# Tuning a nanobody against ribosomal protein uS8

The target is small ribosomal subunit protein uS8: MVHMNVLADALKSINNAEKRGKHQVLIRPCSKVIVRFLTVMMKHGYIGEFEITDDHRAGKIVVNLTGRLNKCGVINLEKWQNNLLPSRQFGFIVLTTSAGIMDHEEARRKHTGGKILGVFF

The starting nanobody, numbered sequentially rather than by an antibody scheme: QVQLQESGGGLVQPGGSLRLSCAASGSISSLLGMGWYRQPPGKQREWVATIFGSGKPSYADSVKGRFAISRDNAKNTVYLQMNDLKPEDTAVYYCNASDEYDDSWGQGTQVTVSS

Predicted complex (target, then binder):
Amino acid sequence: MVHMNVLADALKSINNAEKRGKHQVLIRPCSKVIVRFLTVMMKHGYIGEFEITDDHRAGKIVVNLTGRLNKCGVINLEKWQNNLLPSRQFGFIVLTTSAGIMDHEEARRKHTGGKILGVFF
Amino acid sequence: QVQLQESGGGLVQPGGSLRLSCAASGSISSLLGMGWYRQPPGKQREWVATIFGSGKPSYADSVKGRFAISRDNAKNTVYLQMNDLKPEDTAVYYCNASDEYDDSWGQGTQVTVSS
């Protein structure tokens, strides 16, 4: 059985496009988790706006890249529990909580906890 | 990879208007998007506006409400209508086109806003 991690692949595509100096990147497939992760990144200005397009398959996303993003990625808590970015670093931790996917600052304000999903900085 | 040619730049007084054009050598309907960037004197190139393949526009905060991006697929051309121009809009304006594999850039057109 193959564990498919479409979010990790999407974030890798963004990192690769940023390294190449590209100004847009295509992400396939579209998923709710990917869209919500991107929304948190856009809210903080690390990426530009994005567009979701129905391609009669699983969808695709076109993302504007602004050049502000250094790196984004999924965090595997089982391997990096002690390597999590502290809240005082220049960047954001994205969490899956019972109230939805949100960054660590929003989770703190809402007094909710959750599983770490990824980071961007 | 499409070839891009900007035009429409020039000298204009504050509060004036210009319309930039970017003609592509091939069909633009299959691109991920097209956009405009600018390089002010002595500064790094900065994003101005994007038009997605669907026709949806997106703008930098500094130009929202003053600039409008549009396209004409039949002419393979993207436009940037610039209104209420300010001295800080002075820059070389570059057209960009992205497909799945590559970005393409034009040679740039100078826009100068001064009294």

Every structure and binding outcome here is a computed prediction, not a measurement.

## 1. Positions 50, 53 and 102

The nanobody's substitutions are T to I at position 50 and G to P at position 53, both in CDR2, plus D to E at position 102 in CDR3. T50 rests against target N64, G53 grazes target E51, and D102 grazes target R20 and K22.

Think of the trio as a predicted upgrade to binding; it becomes the best design so far. I50 reaches target Q24 as well as N64, and binder S54 gains a backbone hydrogen bond to target E51. Isoleucine may cover more surface while proline steadies the loop, but the credit cannot be divided.

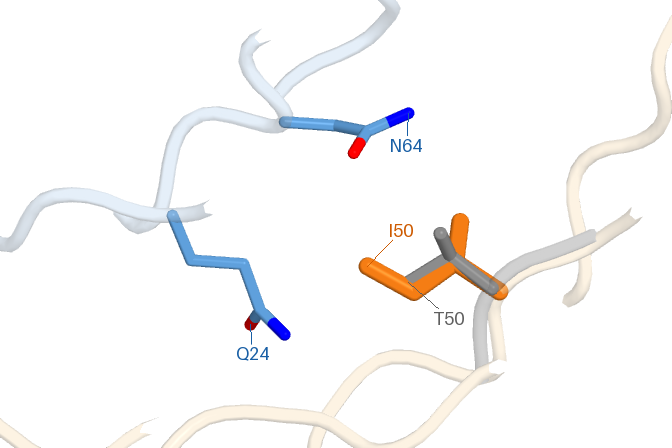
T to I at position 50, with the old side chain gray, the new one orange, and target Q24 and N64 blue. Dashes in these pictures mark polar contacts in a single prediction; the text goes by what most predictions agree on, which may be fewer bonds.

## 2. Positions 33, 57 and 58

This variant changes G to S at position 33 in CDR1, with P to L at 57 and S to F at 58 in CDR2. G33's backbone hydrogen-bonds to target Q24. P57 brushes target E49, and S58 hydrogen-bonds to it.

Carrying these, the nanobody is predicted to fall far short of the best design so far, with no reliable placement on the target. Phenylalanine cannot replace serine's hydrogen bond, and a side chain at 33 may crowd the interface.

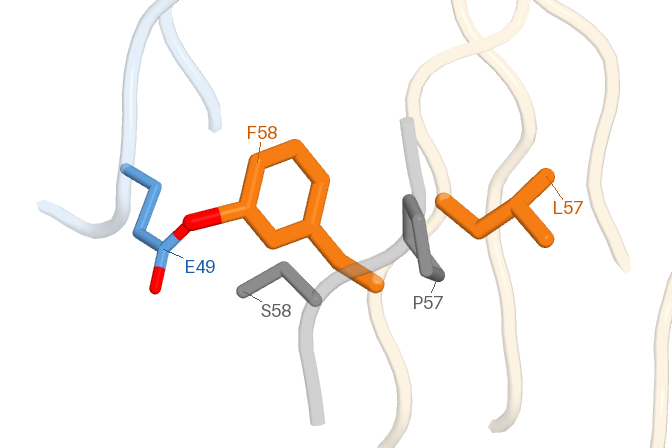
S to F at 58 and P to L at 57, with target E49.

## 3. Positions 54, 102 and 103

Next come S to N at position 54, E to R at 102 and D to Q at 103. S54 hydrogen-bonds to target E51. E102 grazes target K22, while D103 forms a salt bridge with that lysine and hydrogen-bonds to target H23.

The predicted consequence for complex formation is a large loss, and no clear binding mode emerges. Removing two negative charges and adding a positive one near a lysine probably hurts.

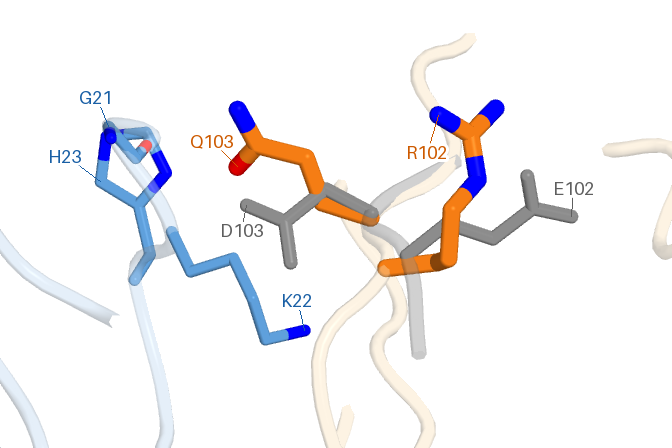
D to Q at 103 and E to R at 102, overlaid on the earlier pose with target G21, K22 and H23.

## 4. Positions 98 and 101

In CDR3, S to Y at position 98 joins Y to V at 101. S98 lies against target Q24, and Y101 skims target R20 and K22.

Adding these is expected to make binding far weaker. The modelled complex is uncertain, but tyrosine may be too bulky for serine's space.

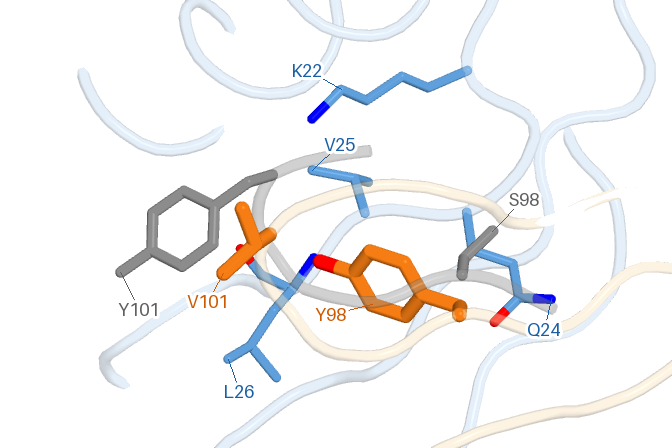
S to Y at 98 and Y to V at 101, with target K22, Q24, V25 and L26.

## 5. Positions 53 and 103

This variant pairs P to R at position 53 with D to N at 103. P53 lightly contacts target E51 and V62; D103 holds target K22 and H23.

Introducing the pair sharply lowers predicted affinity and leaves the placement unresolved. Asparagine keeps aspartate's shape without its charge, so the missing salt bridge is one suspect. The missing proline is another.

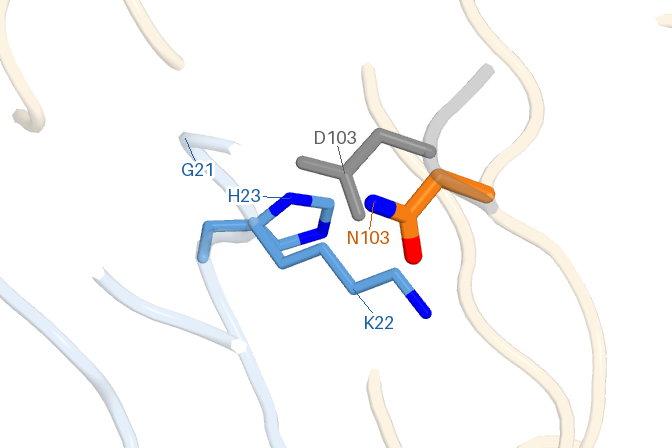
D to N at 103, with target G21, K22 and H23.

## 6. Positions 57 and 98

Here P to V at position 57 accompanies S to N at 98. The proline brushes target E49, and the serine sits against target Q24.

Predicted recognition of the target is far poorer, with no trustworthy complex. The modest original contacts do not explain so large a drop.

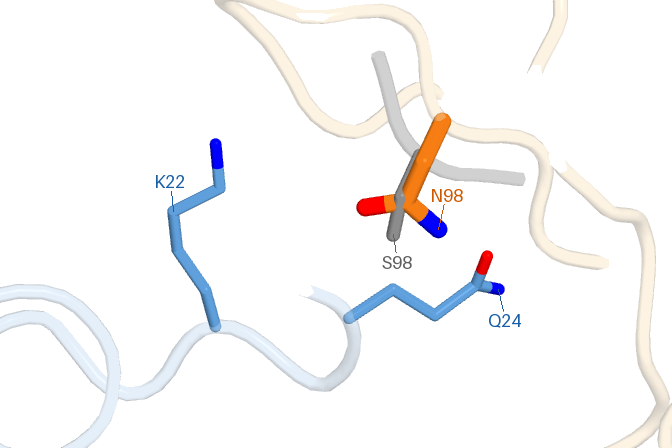
S to N at 98, with target K22 and Q24.

## 7. Positions 52, 53 and 98

The substitutions are F to S at position 52, P to V at 53 and S to K at 98. F52 lies across target E49, F50, E51 and V62, with P53 alongside, while S98 meets target Q24.

This amounts to a major predicted downgrade, without a settled orientation. Serine probably leaves the ring's footprint bare, and lysine may be repelled by nearby target K22.

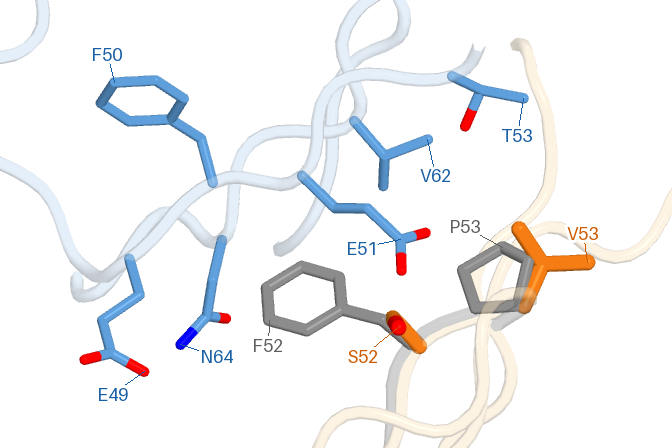
F to S at 52 and P to V at 53, overlaid on the earlier pose with target E49, F50, E51 and V62.

## 8. Positions 52, 53 and 54

CDR2 receives F to R at position 52, P to V at 53 and S to R at 54. All three original residues contact target E51, S54 through hydrogen bonds.

This nanobody is predicted to underperform the best design so far. It docks differently: R52 hydrogen-bonds to the backbone of target E18, L69 and N70, R54 skims target K19 and R20, and V53 has no steady partner. Despite their complementary charge, the arginines may be too long for the original acidic site.

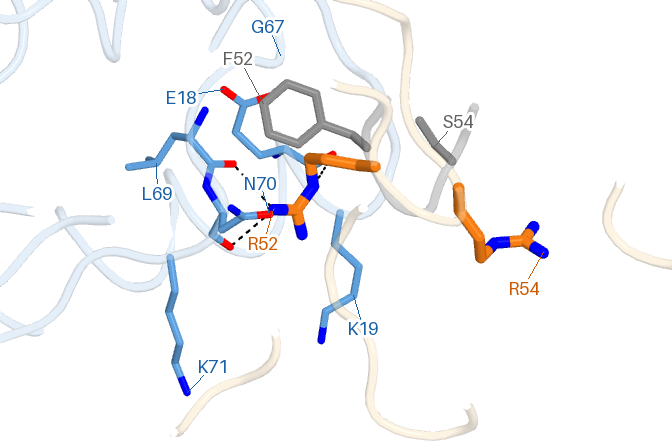
F to R at 52 and S to R at 54, with the old binder overlaid on the new pose near target E18, K19, L69 and N70.

## 9. Positions 53, 98 and 103

P to R at position 53 and D to N at 103 return, now with S to T at 98. On the target, P53 grazes E51 and V62, S98 meets Q24, and D103 pairs with K22.

The computed result is a large loss, with no dependable complex. Threonine does not rescue the substitutions of variant 5, which probably cause the same trouble here.

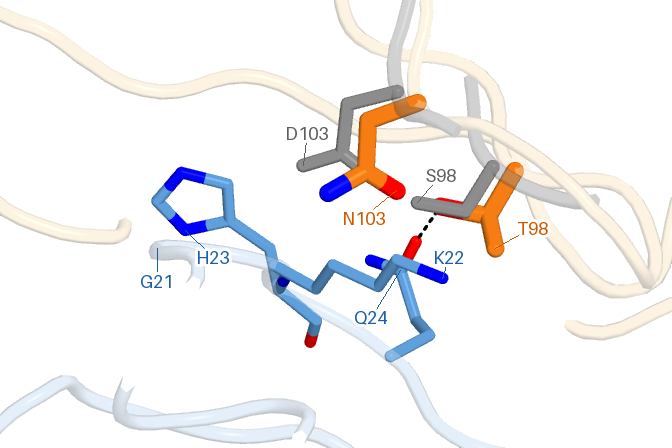
D to N at 103 and S to T at 98, with target G21 through Q24.

## 10. Positions 31, 50 and 52

This variant makes L to H at position 31, I to N at 50 and F to L at 52. L31 has no steady contact, I50 leans on target Q24 and N64, and F52 covers target E49 through E51 and V62.

Together these are expected to tighten binding, giving a new best design so far. The nanobody shifts: N50 hydrogen-bonds to target H23's backbone, L52 nestles against target E51, V62 and N64, and H31 grazes target T53, D54 and V62. Binder M34 takes over from G33 in making a backbone hydrogen bond to target Q24, though binder L32 loses its packing. In the framework, Y37 gains a hydrogen bond to target H23's backbone, and W47 settles against that histidine.

A smaller hydrophobe at 52 and a polar amide at 50 may together let the nanobody reach more of the target's exposed backbone.

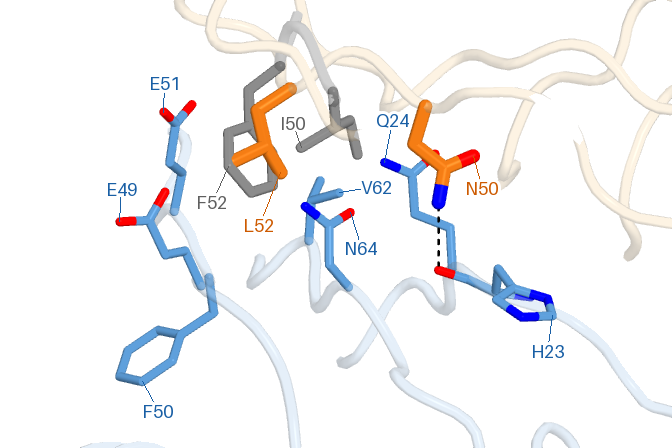
F to L at 52 and I to N at 50, with target H23, Q24, E51, V62 and N64.

## 11. Positions 50, 58 and 99

Next are N to H at position 50, S to M at 58 and D to V at 99. N50 bonds to target H23's backbone, while S58 and D99 brush target N64 and L26, respectively.

These lower predicted affinity steeply and leave the binding mode unclear. Histidine's ring may fail to reproduce asparagine's hydrogen bond, though the other substitutions could share the blame.

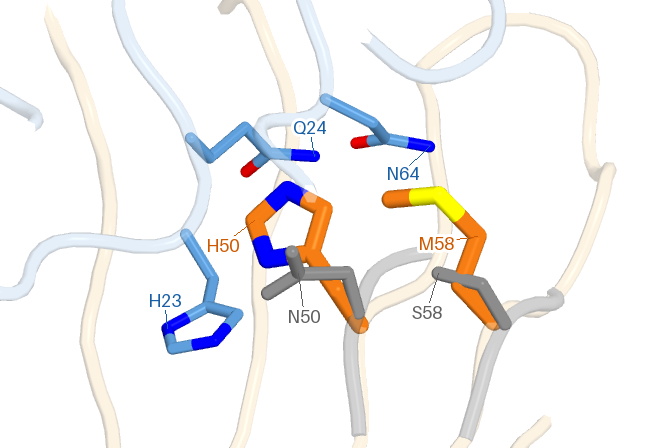
N to H at 50 and S to M at 58, overlaid on the earlier pose with target H23, Q24 and N64.

## 12. Positions 31 and 98

H to L at position 31 restores the starting residue, alongside S to T at 98. H31 skims target T53, D54 and V62, and S98 skims target Q24 through L26.

Predicted recognition is about the same, and neither substitution is kept. T98 presses against target V25 and L26, while L31 just reaches target T53. Position 98 apparently has room for an extra methyl group, but added contact need not mean a better design.

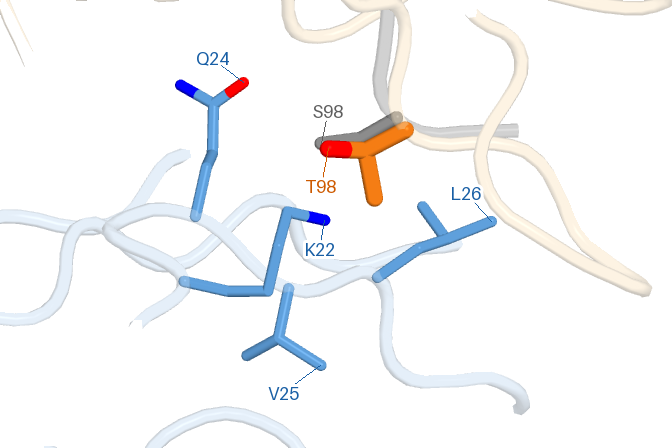
S to T at 98, with target K22, Q24, V25 and L26.

## 13. Positions 32 and 34

CDR1 takes L to I at position 32 and M to Y at 34. L32 now lacks a steady contact, and M34's backbone hydrogen-bonds to target Q24.

Count this as a predicted upgrade, carried forward as the best design so far. I32 brushes target L26 and V62, and Y34 keeps the backbone bond. Elsewhere, binder N96 hydrogen-bonds to target K22, binder W105 rests against that lysine, and binder D103 gains a salt bridge to target R20. The benefit may be indirect, with the new side chains helping to position CDR3.

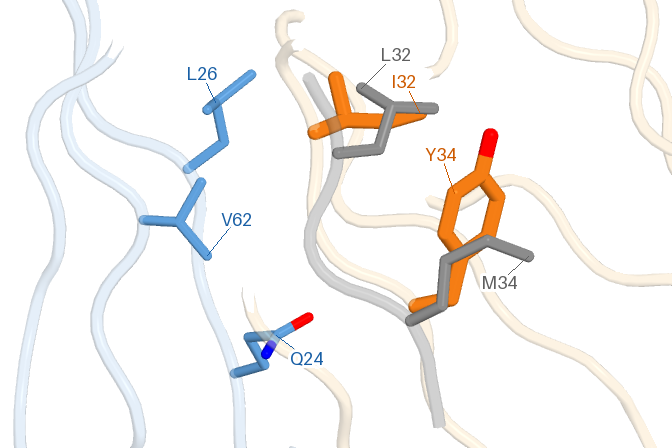
M to Y at 34 and L to I at 32, with target Q24, L26 and V62.

## 14. Positions 33 and 34

This variant combines G to E at position 33 with Y to V at 34. G33 grazes target Q24 and V62, beside Y34's backbone bond to Q24.

In the prediction, it trails the best design so far by a wide margin. E33 meets target V62, the nanobody shifts, and V34 loses the hydrogen bond. A carboxylate against a hydrophobic valine plausibly pushes CDR1 out of position.

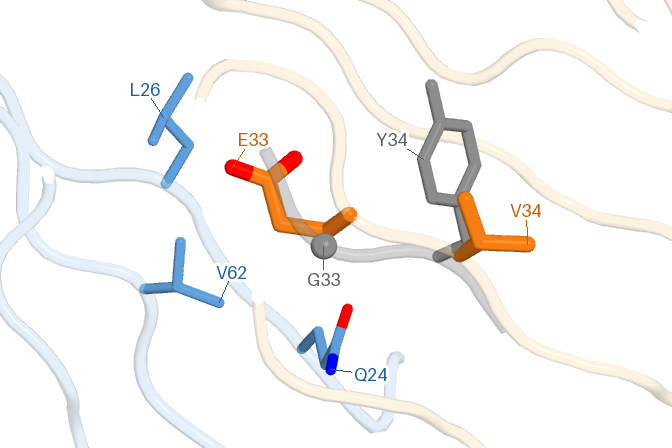
G to E at 33 and Y to V at 34, with target Q24, L26 and V62.

## 15. Positions 34, 96 and 98

The substitutions are Y to L at position 34, N to I at 96 and S to K at 98. Y34 and S98 hydrogen-bond to target Q24, and N96 to target K22.

Complex formation suffers a large predicted loss. L34 retains the backbone bond, but I96 loses contact, K98 puts positive charge near target K22, and binder D103 loses its bridge to target R20. Repulsion and lost polar partners are likely causes.

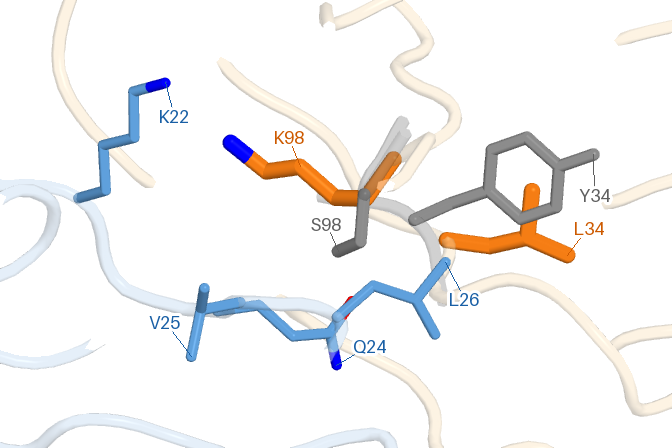
S to K at 98 and Y to L at 34, with target K22, Q24, V25 and L26.

## 16. Positions 96 and 103

CDR3 receives N to W at position 96 and D to Y at 103. N96 hydrogen-bonds to target K22, and D103 forms salt bridges with target R20 and K22.

Adding these aromatics is expected to weaken binding. W96 leans on target Q24, Y103 finds no steady partner, and binder E100 loses its salt bridge to target K60. Ring packing seems a poor exchange for charge pairing here.

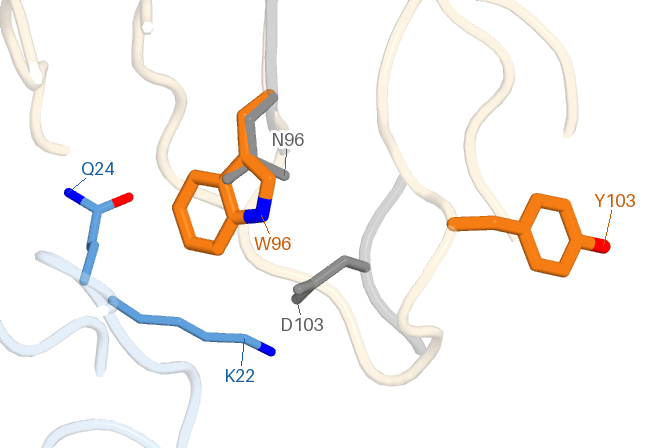
D to Y at 103 and N to W at 96, with the old binder overlaid on the new pose near target K22 and Q24.

## 17. Positions 33, 53 and 96

Here G to A at position 33 joins P to L at 53 and N to L at 96. On the target, G33 skims Q24 and V62, P53 fits against E51, T53 and V62, and N96 bonds to K22.

Introducing them greatly lowers predicted affinity, and no convincing complex forms. Crowding at 33, a looser CDR2 and the lost amide could each contribute.

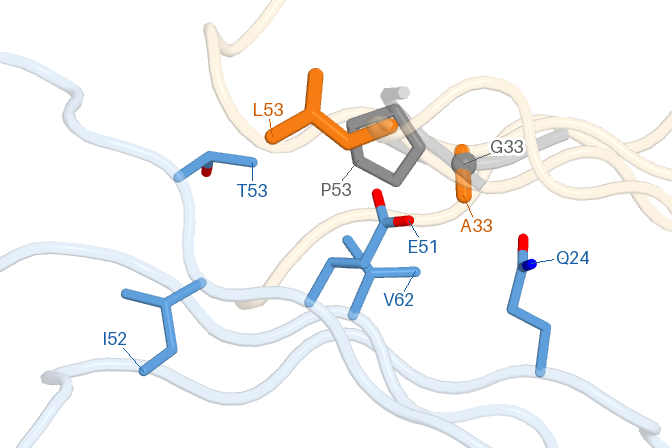
P to L at 53 and G to A at 33, overlaid on the earlier pose with target Q24, E51, T53 and V62.

## 18. Positions 52 and 101

L to I at position 52 comes with Y to S at 101. L52 sits against target E51, V62 and N64; Y101 has no steady contact.

Modelled recognition is far poorer, and the placement is uncertain. Isoleucine's branch near the backbone may fit badly, or Y101 may support CDR3's shape.

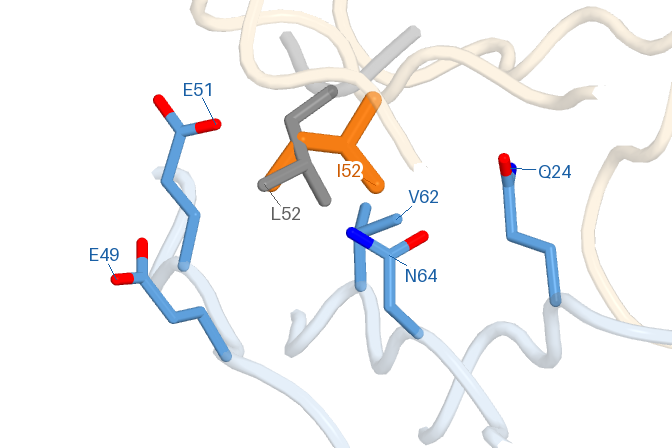
L to I at 52, with target E49, E51, V62 and N64.

## 19. Positions 33, 50 and 52

This variant makes G to K at position 33, N to S at 50 and L to K at 52. G33 grazes target Q24 and V62, N50 bonds to target H23's backbone, and L52 covers target E51, V62 and N64.

Think of it as a severe predicted downgrade, with no reliable docking. The lysines probably bring bulk and charge near target V62, while serine may be too short to reach target H23.

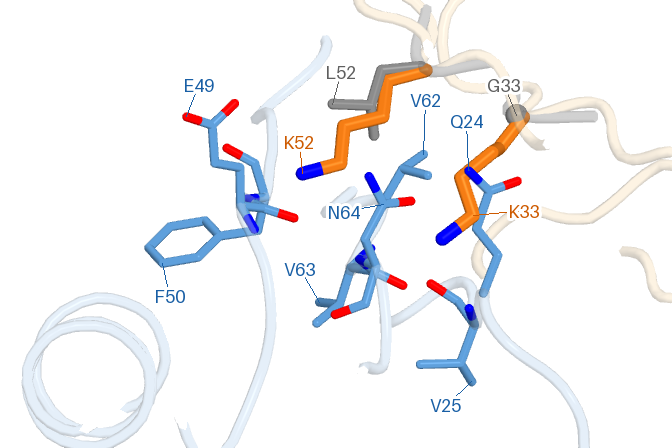
L to K at 52 and G to K at 33, overlaid on the earlier pose with target Q24, E49, V62 and N64.

## What this target wants

The best design overall is variant 13, which inherits from variants 1 and 10: QVQLQESGGGLVQPGGSLRLSCAASGSISSHIGYGWYRQPPGKQREWVANILPSGKPSYADSVKGRFAISRDNAKNTVYLQMNDLKPEDTAVYYCNASDEYEDSWGQGTQVTVSS

It differs from the start by H31, I32, Y34, N50, L52, P53 and E102. Its interface is confidently modelled, and its predicted binding is far better than the starting nanobody's.

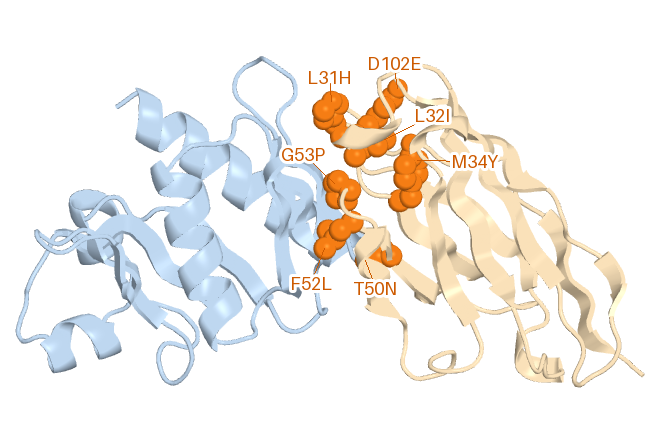
The final complex, with the target pale blue, the binder pale orange, and side chains that differ from the start as orange spheres.

At the centre of the site, the predictions favor hydrogen bonds involving the backbone. Binder Y37 and N50 bond to the backbone of target H23, and the backbones of binder Y34 and I51 bond to target Q24. Nearby, small residues fare best: glycine at binder position 33, and serine or threonine at 98.

Over target E51 and V62, they favor compact hydrophobic side chains, binder L52 and P53, with S54 hydrogen-bonding to the glutamate. Around the edges they favor complementary charge. Binder D103 pairs with target R20 and K22, binder E100 with target R28 and K60, and binder K56 with target E49, while binder N96 adds a hydrogen bond to target K22.

The predictions disfavor adding a side chain at binder position 33, putting charge at 52 or 53, placing bulk or positive charge at 98, making 96 hydrophobic, and removing the acid at 103. Because the substitutions come in groups, each of these preferences remains an inference.